Side-chain substitutions in an antibody Fv directed at an M3 family oligoendopeptidase

The site on this target, an M3 family oligoendopeptidase from the TACK group (possibly a single domain of it), posed a problem of mixed chemistry. Its helical surface and adjoining loop placed nonpolar side chains among charged and polar ones, so a binder had to cover the former without stranding the latter away from water.

Target sequence: MPEKITAEDRERVALLQLITNSKHEFNKLSITQLTRLQELIEKKDYSHDKKAQKSKMKLLGKINVRLYELEEGRHPMG

Starting Fv: VH: QITLKESGPTLVKPTQTLTLTCTFSGFSLSKKYRSESWIRQPPGKALEWLASILNKYYENYNPSLKSRLTVTKDTSKNQVVLTMTNMDPVDTATYYCARVEKGAFRYWGQGTLVTVSS VL: DIQMTQSPSSLSTSVGDRVTITCRASQDINKRLAWYQQKPGKAPKLLIYDATNLQSGVASRFSGSGSGTDFTFTISSLQPEDVATYFCQQDRSKHRTFGQGTKLEIK

Predicted complex (target, then binder):
């Protein structure tokens, strides 16, 4: 039985498309959009697929870096 | 009020592994995209940055010590943990945890003196 | 790594005097520099961030200036409670480094 596409699924895809279409990955997303994208990605469980789970965690890490940069005006690691 | 507190052993023998825990109060590690760091200071000497962590995919380490250091963050316990292997008497220092804001270490723990001796 | 060199290593002066401490970076760090005060037995206290910005709650007699490689920390009128060691620290690179410190005493 195919999974039903939810409003949150559509929202996540729309936010991800902003990154995919950007040469600078996260430059076009606001703090609010990045925070929301993070929440939506965190809800997806990829534990059954090690490759997808690694990609999820890497993406979450990058979102955290960008959120920090927008708030602090610099990279969190220096 | 934000506070940080270092805890762990104050005396360690050469070759042993040191584990230090920094416990945060007054804010939650789970809802913030903030960087935490460990810094040490040998008695009478300069401060030396050891490691920083944002999350498990964004950690960095002092390159001279990288093979000996691991930093982790446990957001459910509001803690950041430093592990340093193969301790030596030259590693005797006060160890601090700190939180970065505006690129600087705005909040510091009180520090814990770790003595490495036989 | 970016090396930070402070001068002088120590300084002894009188209450009310103007104190100047300098910090030189081995590479251009823009304004990515902080100044800390550390009293004996205590953790460092942040005084100035981004070279010139006074941290909230810090007395106005403390100031910082500079950009690039040359930075200056100033106490306009030294007070007895300012006896401490002062450190600069850069955050331009991911490998943060500190100056060796300047010990300030009252003669």
């Amino acid at each position: 039985m195919p999974e039903k596409i939810t409003a949150e699924d559509r929202e996540r895809v729309a936010l991800l498309q902003l990154i995919t279409n950007s040469k600078h990955e996260f430059n076009k997303l606001s703090i609010t959009q990045l925070t929301r994208l993070q929440e939506l990605i965190e809800k997806k469980d990829y534990s059954h697929d090690k490759k997808a789970q690694k990609s999820k965690m890497k993406l979450l890490g990058k979102i955290n870096v960008r959120l920090y940069e927008l708030e602090e005006g610099r990279h969190p690691m220096g | 009020q934000i506070t940080l507190k270092e805890s762990g052993p104050t005396l360690v023998k050469p070759t042993q592994t040191l584990t230090l825990t920094c416990t945060f109060s007054g804010f939650s590690l789970s809802k913030k995209y903030r960087s935490e760091s460990w810094i040490r200071q040998p008695p009478g000497k300069a401060l030396e940055w050891l490691a920083s962590i944002l999350n498990k995919y964004y950690e960095n380490y002092n390159p001279s010590l990288k093979s000996r250091l691991t930093v982790t963050k446990d957001t459910s316990k509001n803690q950041v943990v430093l592990t340093m292997t193969n301790m030596d008497p030259v590693d005797t220092a006060t160890y601090y945890c700190a939180r970065v804001e505006k690129g600087a270490f705005r909040y510091w723990g009180q520090g814990t003196l770790v003595t490495v001796s036989s | 790594d970016i090396q930070m060199t402070q001068s002088p290593s120590s300084l002894s002066t009188s209450v009310g005097d103007r104190v100047t401490i300098t910090c030189r970076a081995s590479q251009d760090i823009n304004k990515r520099l902080a100044w800390y005060q550390q009293k004996p037995g205590k953790a460092p206290k942040l005084l100035i961030y981004d070279a010139t910005n006074l941290q909230s709650g810090v007395a106005s007699r403390f100031s910082g200036s500079g950009s690039g490689t040359d930075f200056t920390f100033t106490i306009s009128s030294l007070q007895p409670e300012d006896v401490a060691t002062y450190f600069c620290q850069q955050d331009r690179s991911k490998h943060r480094t500190f100056g060796q410190g300047t010990k300030l005493e009252i003669k």

Residues were numbered sequentially along each chain, not by an antibody convention. All structures and effects on binding were computed, and none was tested by experiment.

In the starting model, heavy-chain CDR-H1 and CDR-H2 lay along the target helix from M57 to E71, while light-chain D50 and D91 formed salt bridges with R74 in the target loop. Each variant was made from, and compared with, the best design so far, termed the incumbent.

(1) Heavy-chain S35Y, Y57H and Y58R were introduced together. The serine had only grazed target Y68, P76 and M77, while the tyrosines at 57 and 58 had rested on target M57 and V65, respectively. Predicted affinity was compromised, and the starting design was kept. The variant could not be placed reliably on the target, so its contacts offered no explanation and no single substitution could be blamed.

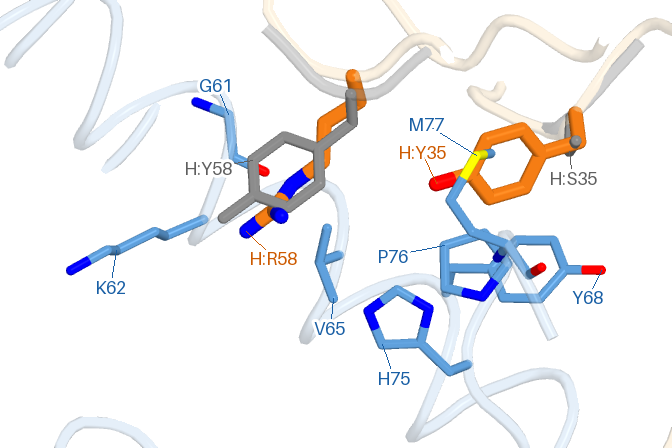
Heavy-chain Y58R and S35Y laid onto the incumbent's pose near target V65, Y68, P76 and M77, with old side chains gray, new ones orange and target residues blue. In every panel, a dashed line is a polar contact in that particular model; some don't hold up in repeat predictions, and the text doesn't count them.

(2) Heavy-chain S35F, made alone, replaced the same CDR-H1 serine at the fringe of target Y68, P76 and M77. This variant was predicted to be a far stronger binder and became the incumbent. The phenylalanine packed against target Y68 and P76, and the pose shifted: light-chain R32 gained a hydrogen bond to the backbone of target H75, while the backbone of heavy-chain K102 lost one to target E72. The ring probably filled a nonpolar space that serine had left open.

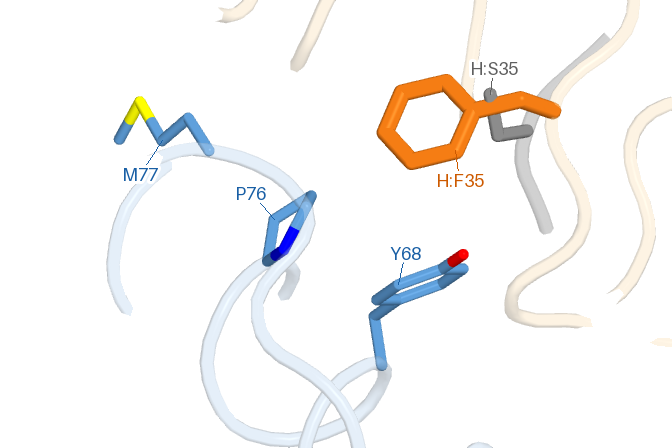
Heavy-chain S35F with target Y68, P76 and M77.

(3) Heavy-chain Y33G and F35I were combined with light-chain R32Y. The tyrosine had covered target L67, Y68 and E71, the phenylalanine had met target Y68 and P76, and the arginine had bonded to the target H75 backbone, close to the like charge of target R74. Together the substitutions shifted predicted binding very unfavorably and were dropped. No dependable pose emerged. Loss of aromatic packing in CDR-H1 was a plausible cause, but the effects were not separable.

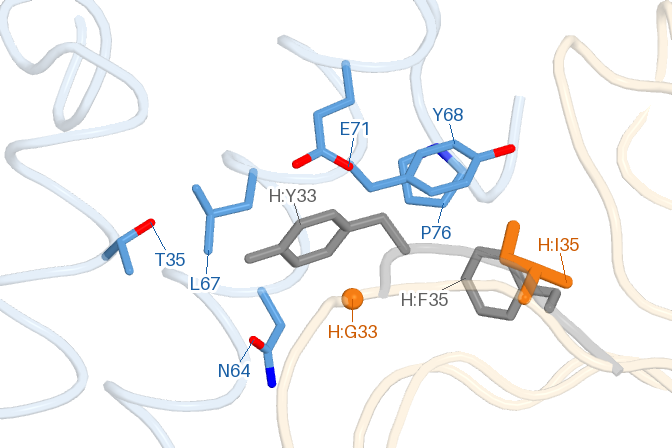
Heavy-chain Y33G and F35I with target L67, Y68, E71 and P76.

(4) Heavy-chain R34T removed a CDR-H1 arginine that had formed salt bridges with target E71 and E72. Predicted affinity was essentially unaltered, and the incumbent stood. Threonine made no persistent contact, suggesting that the ion pairs had contributed little on balance, as is common where water competes for the charges.

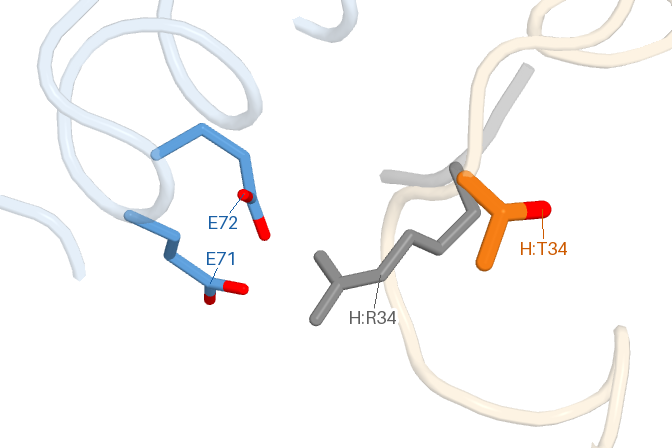
Heavy-chain R34T with target E71 and E72.

(5) Heavy-chain Y33G and Y57H were made with light-chain R32Y. Heavy-chain Y33 had lain against target L67, Y68 and E71, and heavy-chain Y57 had hydrogen-bonded to target E42 while contacting E42, M57 and L60. The arginine had engaged the target H75 backbone. The variant was modeled as a far weaker binder than the incumbent and was discarded. Its placement was uncertain, although disturbing two aromatic contacts at once could reasonably account for the loss.

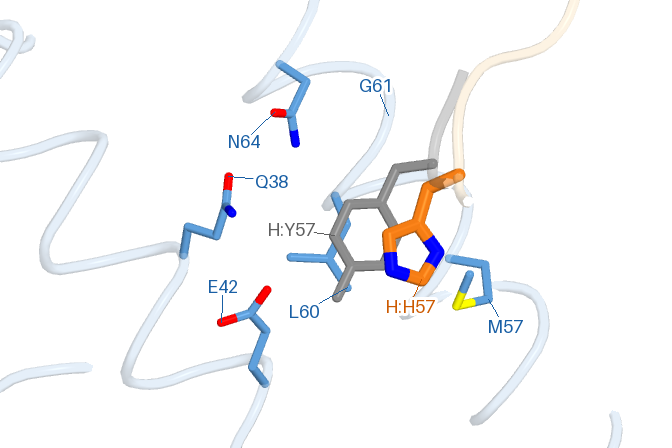
Heavy-chain Y57H laid onto the incumbent's pose near target E42, M57 and L60.

(6) Heavy-chain N55E altered a CDR-H2 asparagine that had hydrogen-bonded to target N64. Placed in the incumbent, it shifted computed binding sharply for the worse and was not retained. With no reliable pose, the cause remained conjectural: glutamate is longer, carries a charge that is costly to bury, and cannot donate a side-chain hydrogen bond.

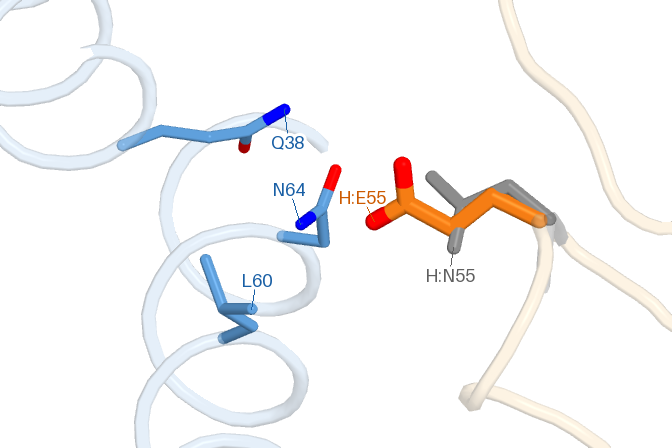
Heavy-chain N55E laid onto the incumbent's pose near target Q38, L60 and N64.

(7) Heavy-chain Y33R exchanged the CDR-H1 tyrosine that had covered target L67, Y68 and E71. Predicted affinity improved, and the substitution joined heavy-chain S35F in the incumbent. Arginine kept the packing on target L67 and Y68, adding a salt bridge to E71 and a hydrogen bond to N64. Elsewhere, heavy-chain Y57 reached target N64 and heavy-chain Y58 reached target G61, while heavy-chain F35 left target P76. Arginine probably suited this mixed patch because its aliphatic stem could pack while its charged tip paired with the glutamate.

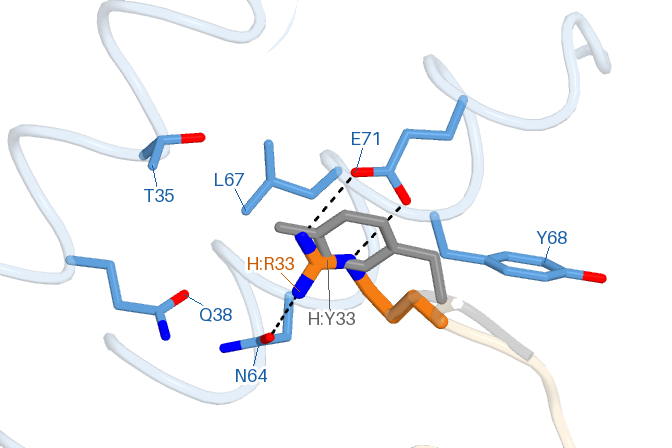
Heavy-chain Y33R with target N64, L67, Y68 and E71.

(8) Heavy-chain Y57S shortened the CDR-H2 residue that had hydrogen-bonded to target E42 and spanned E42, M57, L60 and N64. The variant was predicted to bind far more weakly than the incumbent and was set aside. Serine touched only target L60, and heavy-chain Y58 lost target G61. Contacts gained between heavy-chain F35 and target P76, and between light-chain K94 and target M77, evidently did not compensate. A hydroxyl apparently achieved little without the ring that supplied both reach and packing surface.

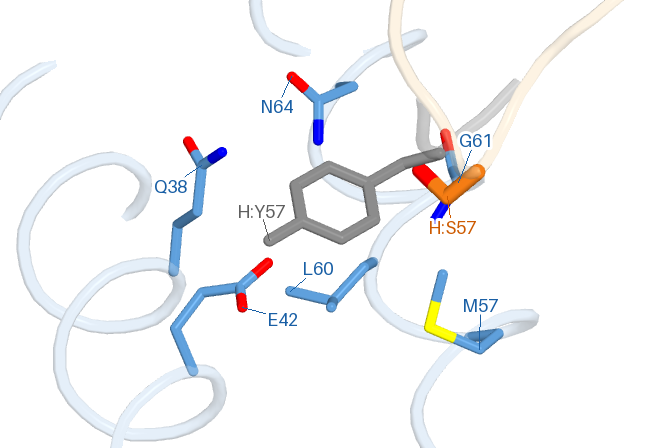
Heavy-chain Y57S with target E42, M57, L60 and N64.

(9) Heavy-chain R33G deleted the side chain that had engaged target N64, L67, Y68 and E71. It moved predicted binding strongly in the unfavorable direction, and arginine was kept. No trustworthy pose was obtained. Glycine presumably forfeited the packing that both tyrosine and arginine had provided, and may also have loosened CDR-H1. The same defect could have contributed in variants 3 and 5.

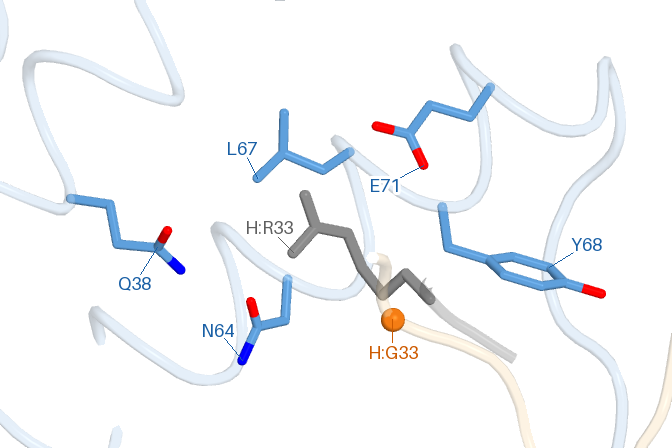
Heavy-chain R33G with target N64, L67, Y68 and E71.

(10) Heavy-chain Y57H, now made alone, replaced the tyrosine contacting target E42, M57, L60 and N64. Computed affinity was compromised, and the incumbent remained. Histidine preserved the hydrogen bond to target E42 but packed only against L60. Light-chain R92 and K94 picked up target G78 and M77, respectively. The penalty was milder than with serine, consistent with both the hydrogen bond and the broad ring of tyrosine contributing.

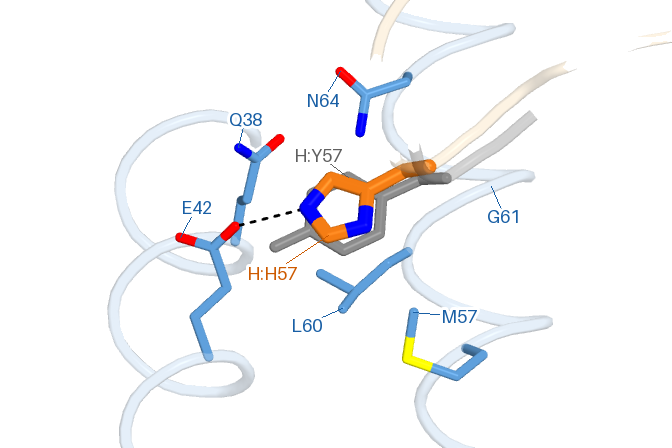
Heavy-chain Y57H with target E42, M57, L60 and N64.

(11) Heavy-chain F35L changed the phenylalanine resting on target Y68. In predicted binding this variant was about equal to the incumbent, which was retained. Leucine contacted target Y68, P76 and M77. Heavy-chain W49 gained target M77, heavy-chain Y58 traded target G61 for P76 and M77, and heavy-chain Y57 lost target N64. Position 35 thus appeared to need nonpolar bulk more than aromaticity.

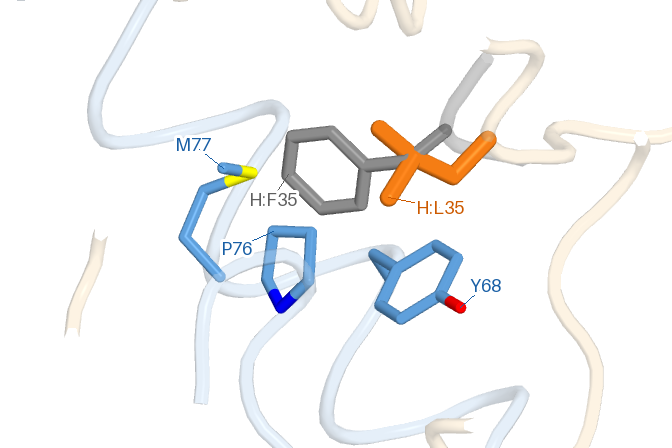
Heavy-chain F35L with target Y68, P76 and M77.

(12) Heavy-chain N55S was combined with light-chain R32Y and R96K. The asparagine had bonded to target N64, light-chain R32 had lain against target R74 and bonded to the H75 backbone, and light-chain R96 had lacked a stable target partner. The set left modeled binding about where it was and was not adopted. Serine maintained the bond to target N64, tyrosine packed against target R74 and H75, and lysine merely brushed target M77. The backbones of light-chain D91 and R92 gained hydrogen bonds to target H75, whereas heavy-chain R33 and K102 lost theirs to target N64 and R74. Gains and losses may have canceled.

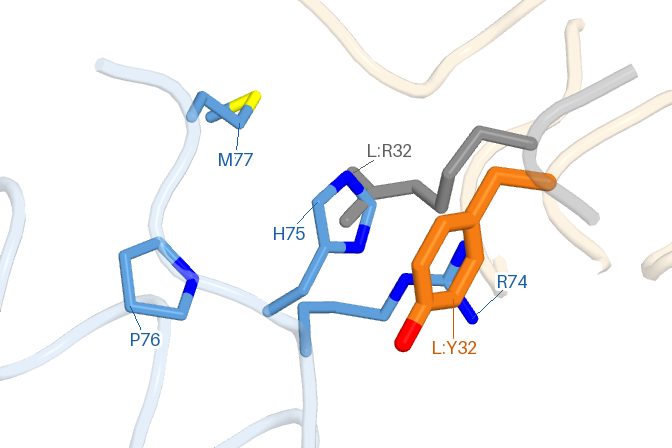
Light-chain R32Y with target R74, H75, P76 and M77.

(13) Heavy-chain G103S added a side chain in CDR-H3, where glycine had scarcely reached target R74. Expected affinity was effectively unaltered, so glycine stayed. Serine hydrogen-bonded to target R74 and heavy-chain L54 gained contact with target V65, but the backbone of heavy-chain K102 lost its own bond to that arginine. One hydrogen bond seemed simply to have replaced another.

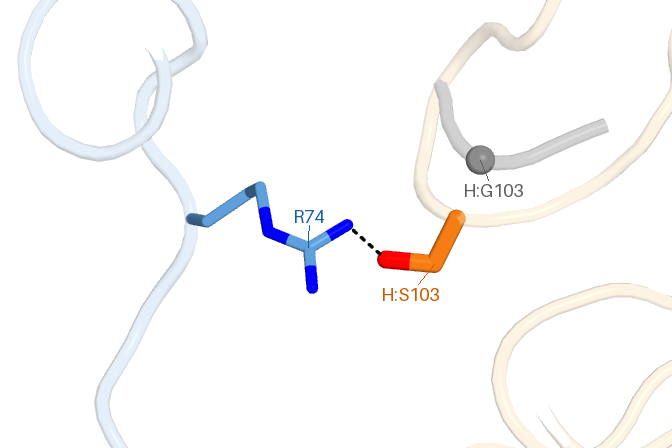
Heavy-chain G103S with target R74.

(14) Heavy-chain V100N put an amide in place of a CDR-H3 valine in marginal contact with target Y68. The variant was predicted to bind much like the incumbent and was not carried forward. Asparagine found no lasting partner on the target, suggesting that little depended on this position in that design.

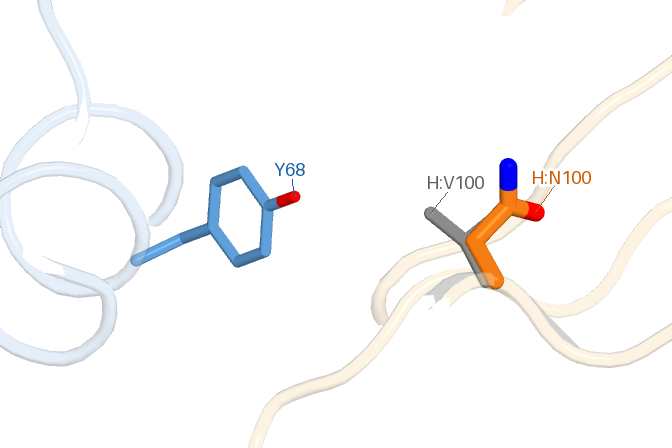
Heavy-chain V100N with target Y68.

(15) Heavy-chain R34T and N55S were joined by light-chain R96A in CDR-L3. Heavy-chain R34 had formed a salt bridge with target E72, the asparagine had bonded to target N64, and light-chain R96 had made no consistent target contact. The combination shifted predicted binding favorably, and all three substitutions entered the incumbent. Threonine skimmed target Y68, serine kept the bond to target N64, and alanine packed against target M77. Heavy-chain K32 took over the salt bridge to target E72, and heavy-chain R33 and F35 gained packing on target E71 and P76, respectively. Heavy-chain R33 and Y57 gave up target N64, and heavy-chain Y58 left target G61. Because both heavy-chain substitutions had appeared in neutral variants, better accommodation of the methionine by alanine was a plausible explanation, but that substitution was never tested alone.

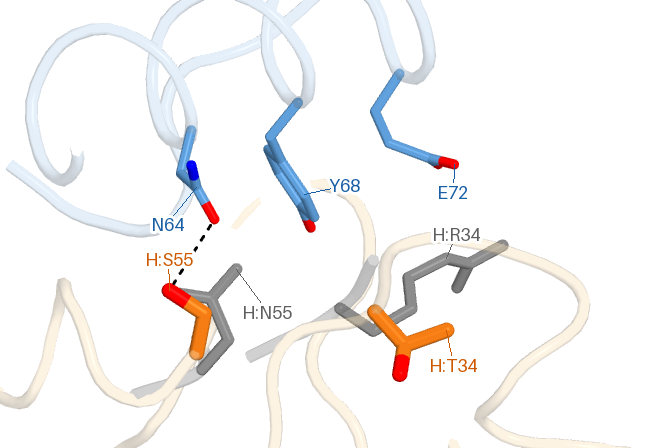
Heavy-chain R34T and N55S with target N64, Y68 and E72.

(16) Light-chain A96I enlarged the residue lying against target M77. Predicted affinity was compromised, and alanine was kept. Isoleucine still contacted the methionine, but heavy-chain F35 no longer did, and light-chain R32 moved its hydrogen bonding from the backbone of target G78 to those of H75 and P76. The branched side chain probably crowded the target loop into a less favorable position.

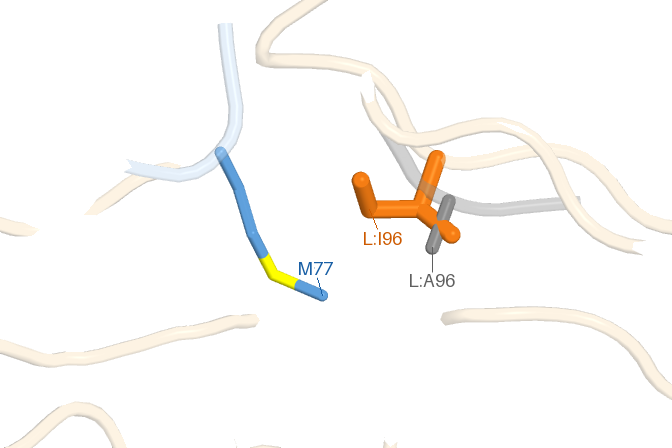
Light-chain A96I with target M77.

(17) Heavy-chain Y57R replaced the tyrosine that had bonded to target E42 and packed against E42, M57 and L60. The variant was computed to be a weaker binder than the incumbent and was not kept. Arginine retained target M57 and L60 but did not engage E42, despite their opposite charges, while heavy-chain R33 regained target N64. The rigid phenol probably positioned a hydrogen-bond donor better than the flexible arginine could.

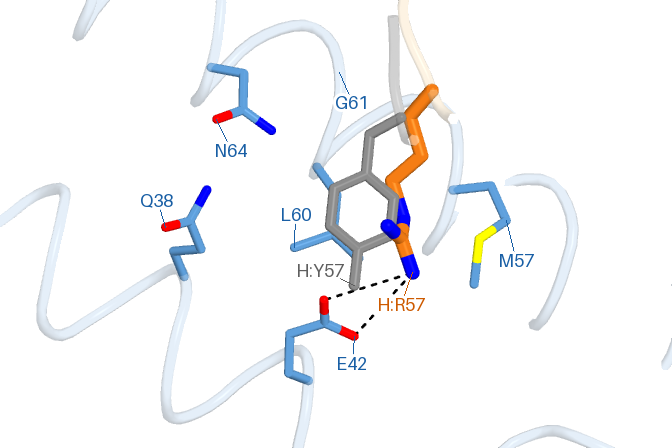
Heavy-chain Y57R with target E42, M57 and L60.

The best design overall was variant 15, carrying heavy-chain Y33R, R34T, S35F and N55S and light-chain R96A. It was predicted to bind far better than the starting Fv, and its interface was modeled with confidence.

Final Fv: VH: QITLKESGPTLVKPTQTLTLTCTFSGFSLSKKRTFESWIRQPPGKALEWLASILSKYYENYNPSLKSRLTVTKDTSKNQVVLTMTNMDPVDTATYYCARVEKGAFRYWGQGTLVTVSS VL: DIQMTQSPSSLSTSVGDRVTITCRASQDINKRLAWYQQKPGKAPKLLIYDATNLQSGVASRFSGSGSGTDFTFTISSLQPEDVATYFCQQDRSKHATFGQGTKLEIK

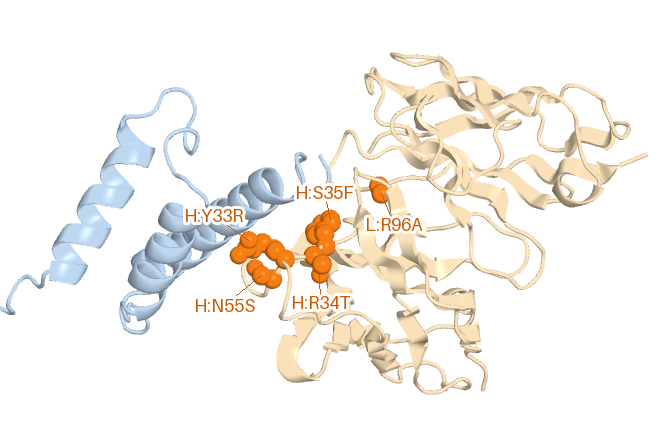
The whole final complex, with the target pale blue, the binder pale orange and side chains that differ from the start as orange spheres.

On the helical surface, the predictions favored three heavy-chain anchors: a bulky nonpolar residue at 35, phenylalanine or leucine, against target Y68; arginine at 33, packing across target L67 and Y68 and pairing with E71; and tyrosine at 57, bonding to target E42 while covering M57 and L60. A small neutral hydrogen-bonding residue, asparagine or serine, suited heavy-chain 55 opposite target N64. At the target loop, they favored alanine at light-chain 96 beside target M77, while light-chain D50 and D91 paired with target R74 but were never varied. They argued against glycine at heavy-chain 33, serine at heavy-chain 35, glutamate at heavy-chain 55, serine, histidine or arginine at heavy-chain 57, and isoleucine at light-chain 96.